An isoleucine on a strand of this Bacteroidota GTP pyrophosphokinase offers a binder both a backbone to pair with and a hydrophobic side chain to cover. The starting design, a 65-residue minibinder, lays its first strand alongside that strand and its second helix against a neighboring target helix.

Target sequence: MDKPEVTENYDDIVFGKEQVQLDYTLSKCCNPIPGDSVFGFTTVSEGIKVHKNNCPNAISLQSKFAYRIISAKWIDSTQREHKADLVLTGIDRLGLVQEVTQVISEFMSVNIKSISFSSDDGIFKGEITVVVTNKKILQTLMQNLNKINGIDKVTRS

Starting binder: MKKFTFTIEFEDDLDEKSFKKQLKKARKQIKKNYKKYGYPDSGFLTDLFGAVLRILYRKARKKKR

Predicted starting complex, target first:
Amino acid sequence: MDKPEVTENYDDIVFGKEQVQLDYTLSKCCNPIPGDSVFGFTTVSEGIKVHKNNCPNAISLQSKFAYRIISAKWIDSTQREHKADLVLTGIDRLGLVQEVTQVISEFMSVNIKSISFSSDDGIFKGEITVVVTNKKILQTLMQNLNKINGIDKVTRS
Amino acid sequence: MKKFTFTIEFEDDLDEKSFKKQLKKARKQIKKNYKKYGYPDSGFLTDLFGAVLRILYRKARKKKR
Repeated sequence: MDKPEVTENYDDIVFGKEQVQLDYTLSKCCNPIPGDSVFGFTTVSEGIKVHKNNCPNAISLQSKFAYRIISAKWIDSTQREHKADLVLTGIDRLGLVQEVTQVISEFMSVNIKSISFSSDDGIFKGEITVVVTNKKILQTLMQNLNKINGIDKVTRS
Repeated sequence: MKKFTFTIEFEDDLDEKSFKKQLKKARKQIKKNYKKYGYPDSGFLTDLFGAVLRILYRKARKKKR
């Protein structure tokens, strides 16, 4: 079975507890870099300026303009999570459900949001909602699932 | 063999109470299917419950990361 390659490259910043993407600029007073603890300072005309938490100007901004402070966090924008629905069909057998869920959850470390498994006169059907960060991981997962003895077809719905 | 269907949605970030609640829900649903259809294969029931348990344990471990 194939394993996906996982890389992280912190390349963007999100804001607030909802972690939304907004236009911003990096402050030149502290030159924050990926990995620094940061906050956003909202301005009327220039959008959000990002400062390091230990920036020399941080105390002044926080004491005078606390209402303009928004939480900020570095992210790898390629790691955004997406739900995908998979449909599996095949011939039911002892251990099939275990193998399917083991491939998803243990081997590939893919998060499962829901499962719906049915057996009708020995015919297996599975509907599984997973969370992935990119389509290559999803394709690799589908390939690995299709290799399971008893699985005839794996499709995206 | 009769038609059998089992469906569950999983919560993330499980604490001990939420873990036990979801496990109880799954067990109840599996037992309900057994009563309704008069026969599920006992191996299939064990397989299904084992799969649910593994998924729940994985979600609890993710919380520690």

The isoleucine is I115. Target residues discussed here lie between positions 92 and 124, and all lower numbers belong to the binder. Every structure and binding effect is computed, and none has been tested experimentally. Each mutant is built on the incumbent, the best design so far, and compared with it.

## Mutant 1: K3I + E9D

On the binder's strand, K3 rests against target D120 and E9 against S114. Compared with the incumbent, K3I + E9D is predicted to reduce affinity. Both contacts survive, although binder F44 leaves D92. Losing a positive charge near D120 may contribute.

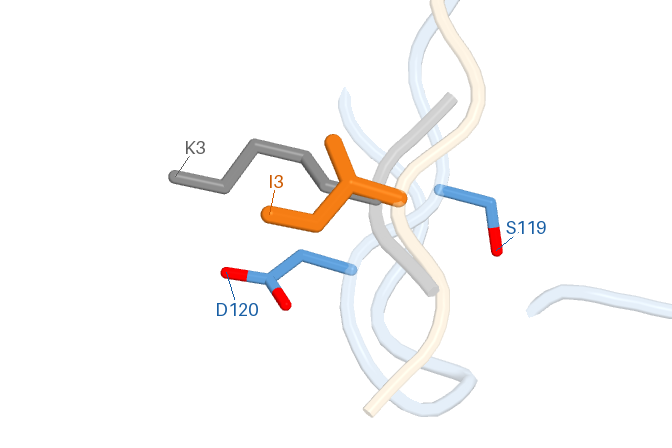
K3I beside target S119 and D120, with the old side chain gray, the new one orange and target residues blue. Here and below, any dashes link polar atoms that lie close in one sampled model; the text goes by what most predictions agree on, which may be fewer bonds.

## Mutant 2: T7L + F10W

T7 hydrogen-bonds to target S116, while F10 lies against I112 through I115 and pairs with the backbone of K113. In the models, T7L + F10W weakens binding sharply. No reliable pose emerges. Leucine lacks the hydroxyl, and tryptophan may be too bulky.

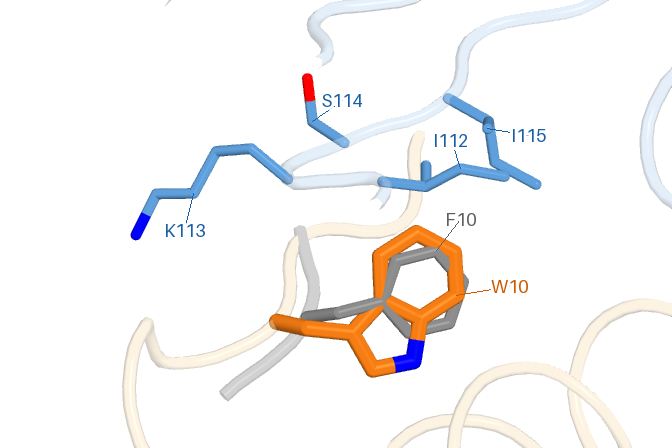
F10W beside target I112, K113, S114 and I115.

## Mutant 3: F10V + D47W

Alongside the change at F10, this mutant replaces D47, which hydrogen-bonds to the backbone of target G95, V97 and Q98. Computationally, it binds far less favorably than the incumbent. Its placement is uncertain. Aspartate suits the exposed amides at the start of a helix, which tryptophan cannot cap, and valine offers less surface than phenylalanine.

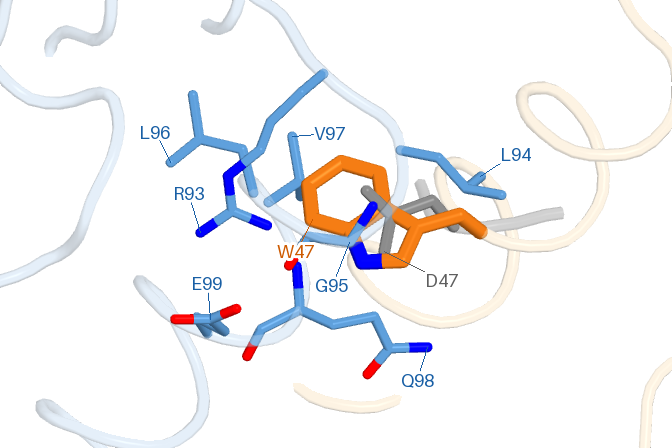
D47W, laid onto the earlier design's pose, beside target R93 through E99.

## Mutant 4: F6I + G43E

F6 touches target I115 and pairs with the backbone of F117, while loop residue G43 grazes L94. The F6I + G43E form is expected to grip about as tightly as the incumbent, which stays. I6 keeps the pairing but loses I115, and D47 loses its bonds to V97 and Q98. New contacts, including E43 against L94, may compensate.

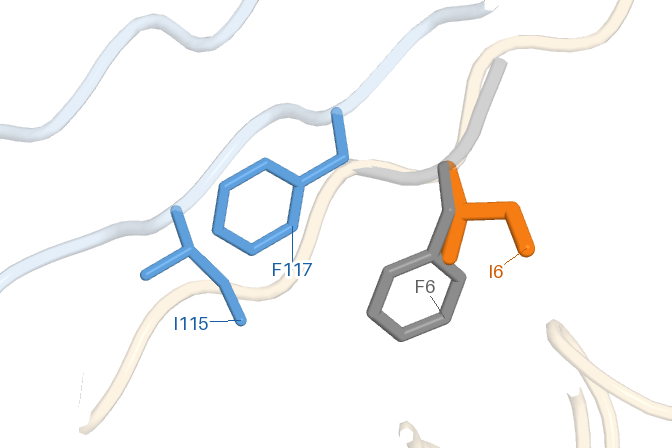
F6I beside target I115 and F117.

## Mutant 5: K3N + R54H

K3 lies against target D120, and helical R54 against Q102. This pair is predicted to lower affinity. N3 still meets D120, while H54 shifts to E106. Both mutations give up positive charge near acidic residues, a plausible cost.

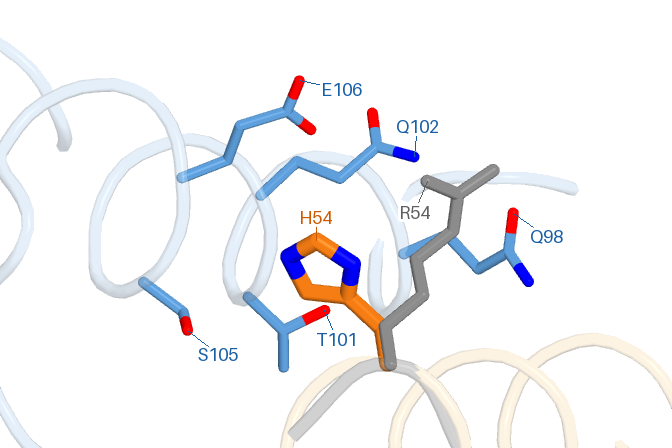
R54H beside target Q98, T101, Q102, S105 and E106.

## Mutant 6: D12P + L48M

Loop residue D12 hydrogen-bonds to target N111 and forms a salt bridge with K113, while helical L48 touches F117. The calculations give D12P + L48M weaker binding. M48 reaches V97 and I115 as well as F117, but P12 has no lasting contact. The lost polar bonds may outweigh the extra packing.

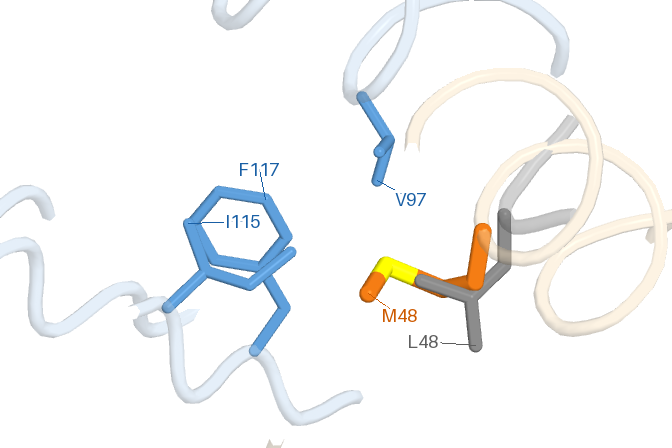
L48M beside target V97, I115 and F117.

## Mutant 7: K3E + R58I

K3 adjoins target D120, and helical R58 hydrogen-bonds to S109 and the backbone of S105. The modeled mutant binds less favorably than the incumbent. I58 merely leans on S105, having no polar group to offer, and E3 puts a like charge beside D120. Either could explain the loss.

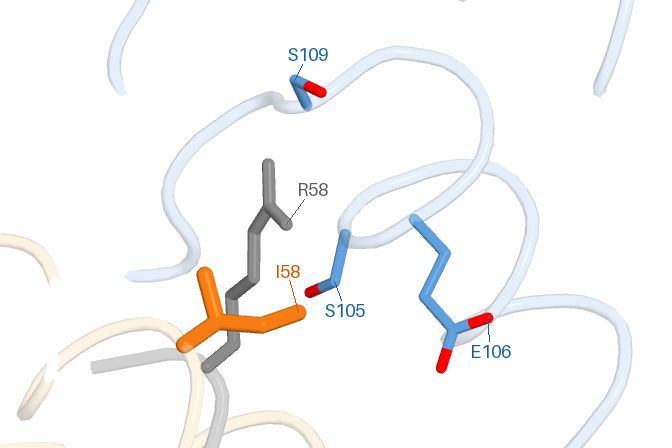
R58I beside target S105, E106 and S109.

## Mutant 8: F4L + K59H

F4 pairs with the backbone of target S119, and helical K59 hydrogen-bonds to N111 and the backbone of I112. The F4L + K59H form has a looser predicted grip. L4 preserves the pairing, while H59 keeps I112 but loses N111, perhaps for lack of reach. D47 also releases V97 and Q98.

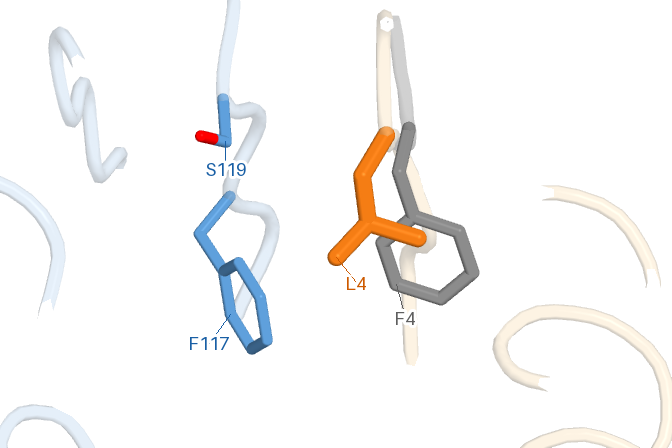
F4L beside target F117 and S119.

## Mutant 9: I8A + F10H

I8 pairs with target I115 and touches its side chain, next to the stretch that F10 covers. I8A + F10H is predicted to reduce affinity greatly. The complex cannot be placed with confidence. A smaller residue and a more polar ring probably leave this hydrophobic patch poorly covered.

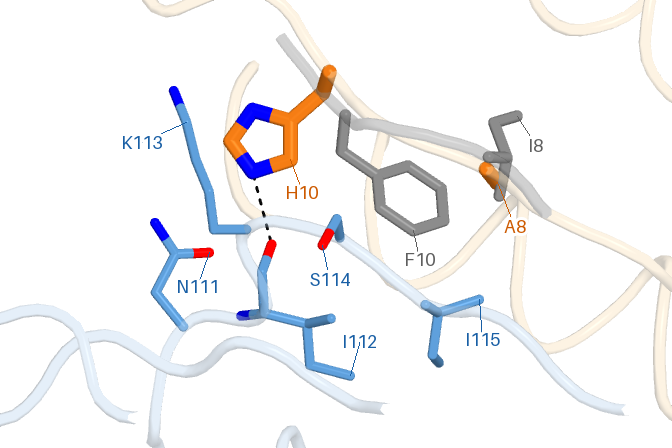
I8A + F10H beside target N111 through I115.

## Mutant 10: K3R + D12Y

K3 contacts target D120 at one end of the paired strands, and D12 holds N111 and K113 at the other. Computed binding is much weaker for K3R + D12Y. There is no dependable pose. Since arginine retains the charge at position 3, the missing carboxylate at 12 is the likelier cause.

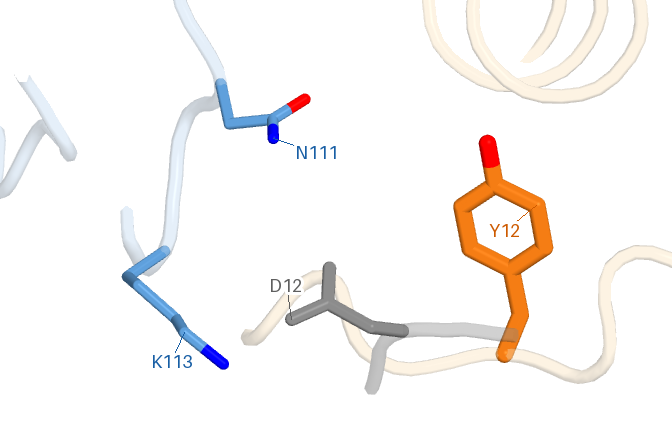
D12Y beside target N111 and K113.

## Mutant 11: F6W + F10P

Both phenylalanines touch target I115 and pair with its strand. Computationally, F6W + F10P compares very unfavorably with the incumbent. The models settle on no clear arrangement. Proline lacks an amide hydrogen and distorts strands, while tryptophan may crowd the interface.

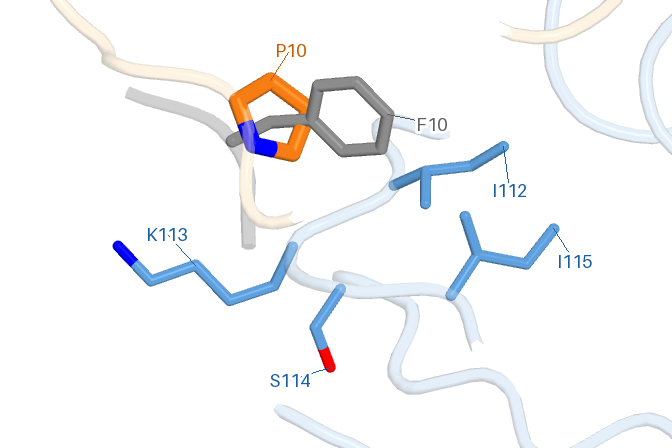
F10P beside target I112 through I115.

## Mutant 12: F10Y + I55W

F10 and helical I55 both contact target I112 and I115, and I55 also meets T101. This form is predicted to grip far less tightly. Its pose is unresolved. Adding a hydroxyl and a large ring may overfill the space these residues share.

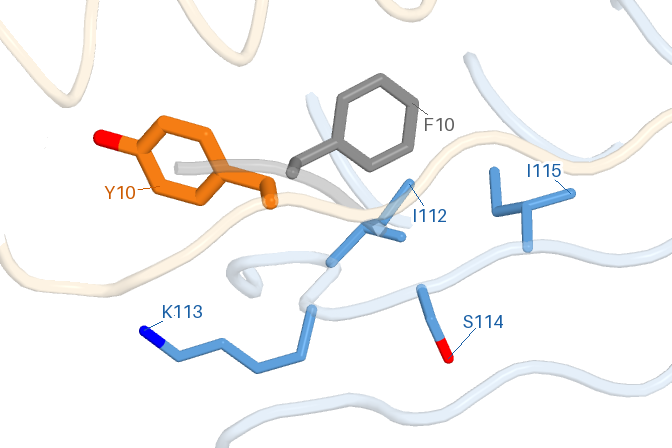
F10Y beside target I112 through I115.

## Mutant 13: F4L + K59D

The residues replaced are again F4, paired with target S119, and K59, bonded to N111 and I112. F4L + K59D is predicted to cut affinity severely. No trustworthy pose appears. Mutant 8 also carries F4L, so the additional loss points to D59, which cannot donate a side-chain hydrogen bond to the I112 backbone as lysine and histidine can.

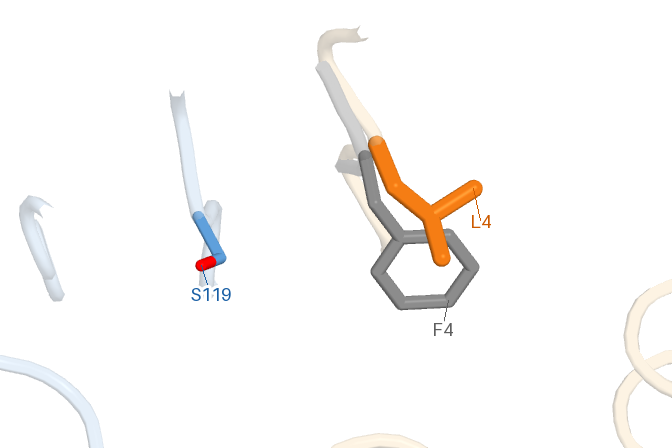
F4L beside target S119.

## Mutant 14: F10V + K62R

F10 covers target I112 through I115, whereas helical K62 has no persistent partner. The calculations show a steep drop in binding. The binder's position is again uncertain. K62R is a conservative change, so suspicion falls on the lost ring at position 10, although F10V is never tested alone.

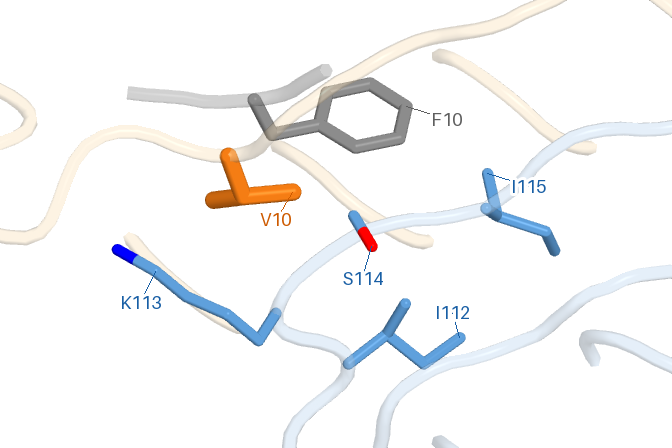
F10V beside target I112 through I115.

## Mutant 15: I8L + F10H

I8 and F10 both lie against target I115. The modeled I8L + F10H binder fares far worse than the incumbent. It too lacks a credible pose. Leucine restores the bulk missing in mutant 9 without a rescue, suggesting that histidine is a poor substitute at position 10.

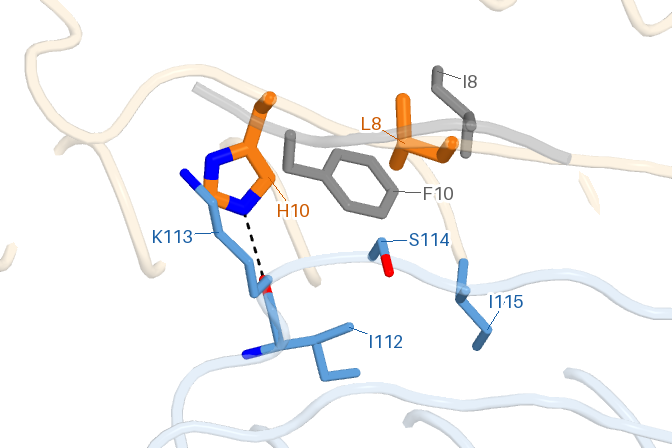
I8L + F10H beside target I112 through I115.

## Mutant 16: L48V + G50K

In the binder's helix, L48 touches target F117 and G50 only brushes Q98. The L48V + G50K form is predicted to grip far more tightly and becomes the incumbent. V48 meets V97, F44 moves from D92 onto V97 and F117, and K2 pairs with the backbone of D121, although T5 leaves S118 and F10 leaves S114. The smaller valine may make room for F44. K50 hardly engages Q98, but replacing glycine may steady the helix, so neither mutation earns sole credit.

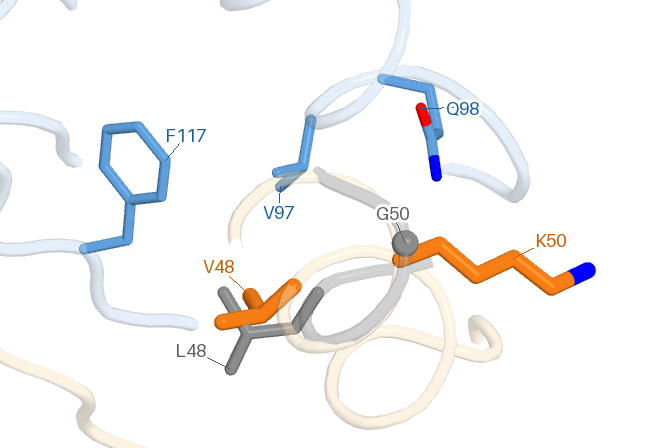
L48V + G50K beside target V97, Q98 and F117.

## Mutant 17: M1G + I8M

In the new incumbent, terminal M1 rests on target D121, and I8 both pairs with and touches I115. M1G + I8M is predicted to enhance affinity and is carried forward. G1 scarcely reaches D121, M8 keeps only the backbone pairing, and F10 regains S114. These contacts do not readily explain the gain.

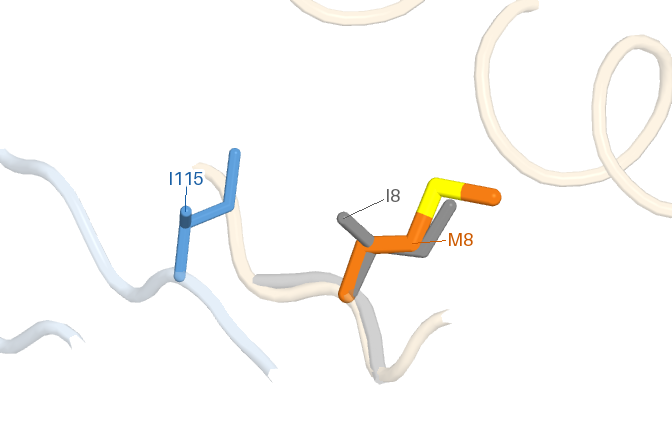
I8M beside target I115.

## What the target wants

The best design carries M1G + I8M + L48V + G50K. It has a confidently modeled interface and is predicted to bind far better than the starting binder.

Final binder: GKKFTFTMEFEDDLDEKSFKKQLKKARKQIKKNYKKYGYPDSGFLTDVFKAVLRILYRKARKKKR

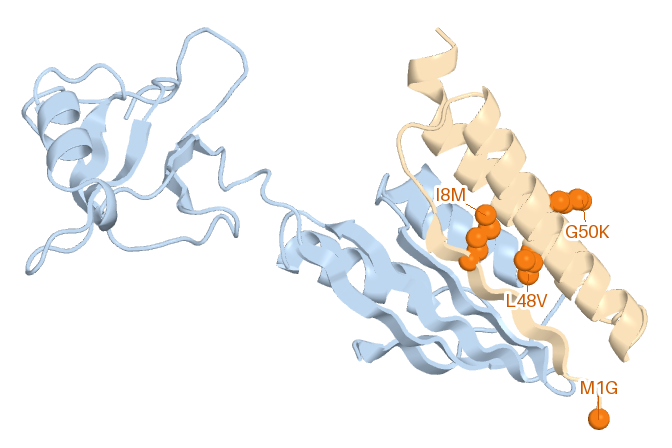
The whole final complex, with the target pale blue, the binder pale orange and side chains that differ from the start shown as orange spheres.

The predictions favor an unbroken strand in which binder positions 2, 4, 6, 8 and 10 pair with target D121, S119, F117, I115 and K113. Position 10 appears to need phenylalanine: every replacement accompanies a large predicted loss, though always with a second mutation. Positions 6 and 8 can accept some other hydrophobic side chains.

Along the helix, the models favor hydrophobic residues of matched size, with F44 against target V97, F117 and F124, a compact V48 against V97, and I55 against T101 and I112. Lysine at 50, touching Q98, accompanies this arrangement.

Around that core, the favored binder keeps its polar partners: D12 for target N111 and K113, D47 for the G95 backbone, R54 for E106, R58 for S105, and K59 for N111 and I112. The predictions argue against proline in the strand, tryptophan at 47 or 55, loss of the acid at 12, and an acid at 59.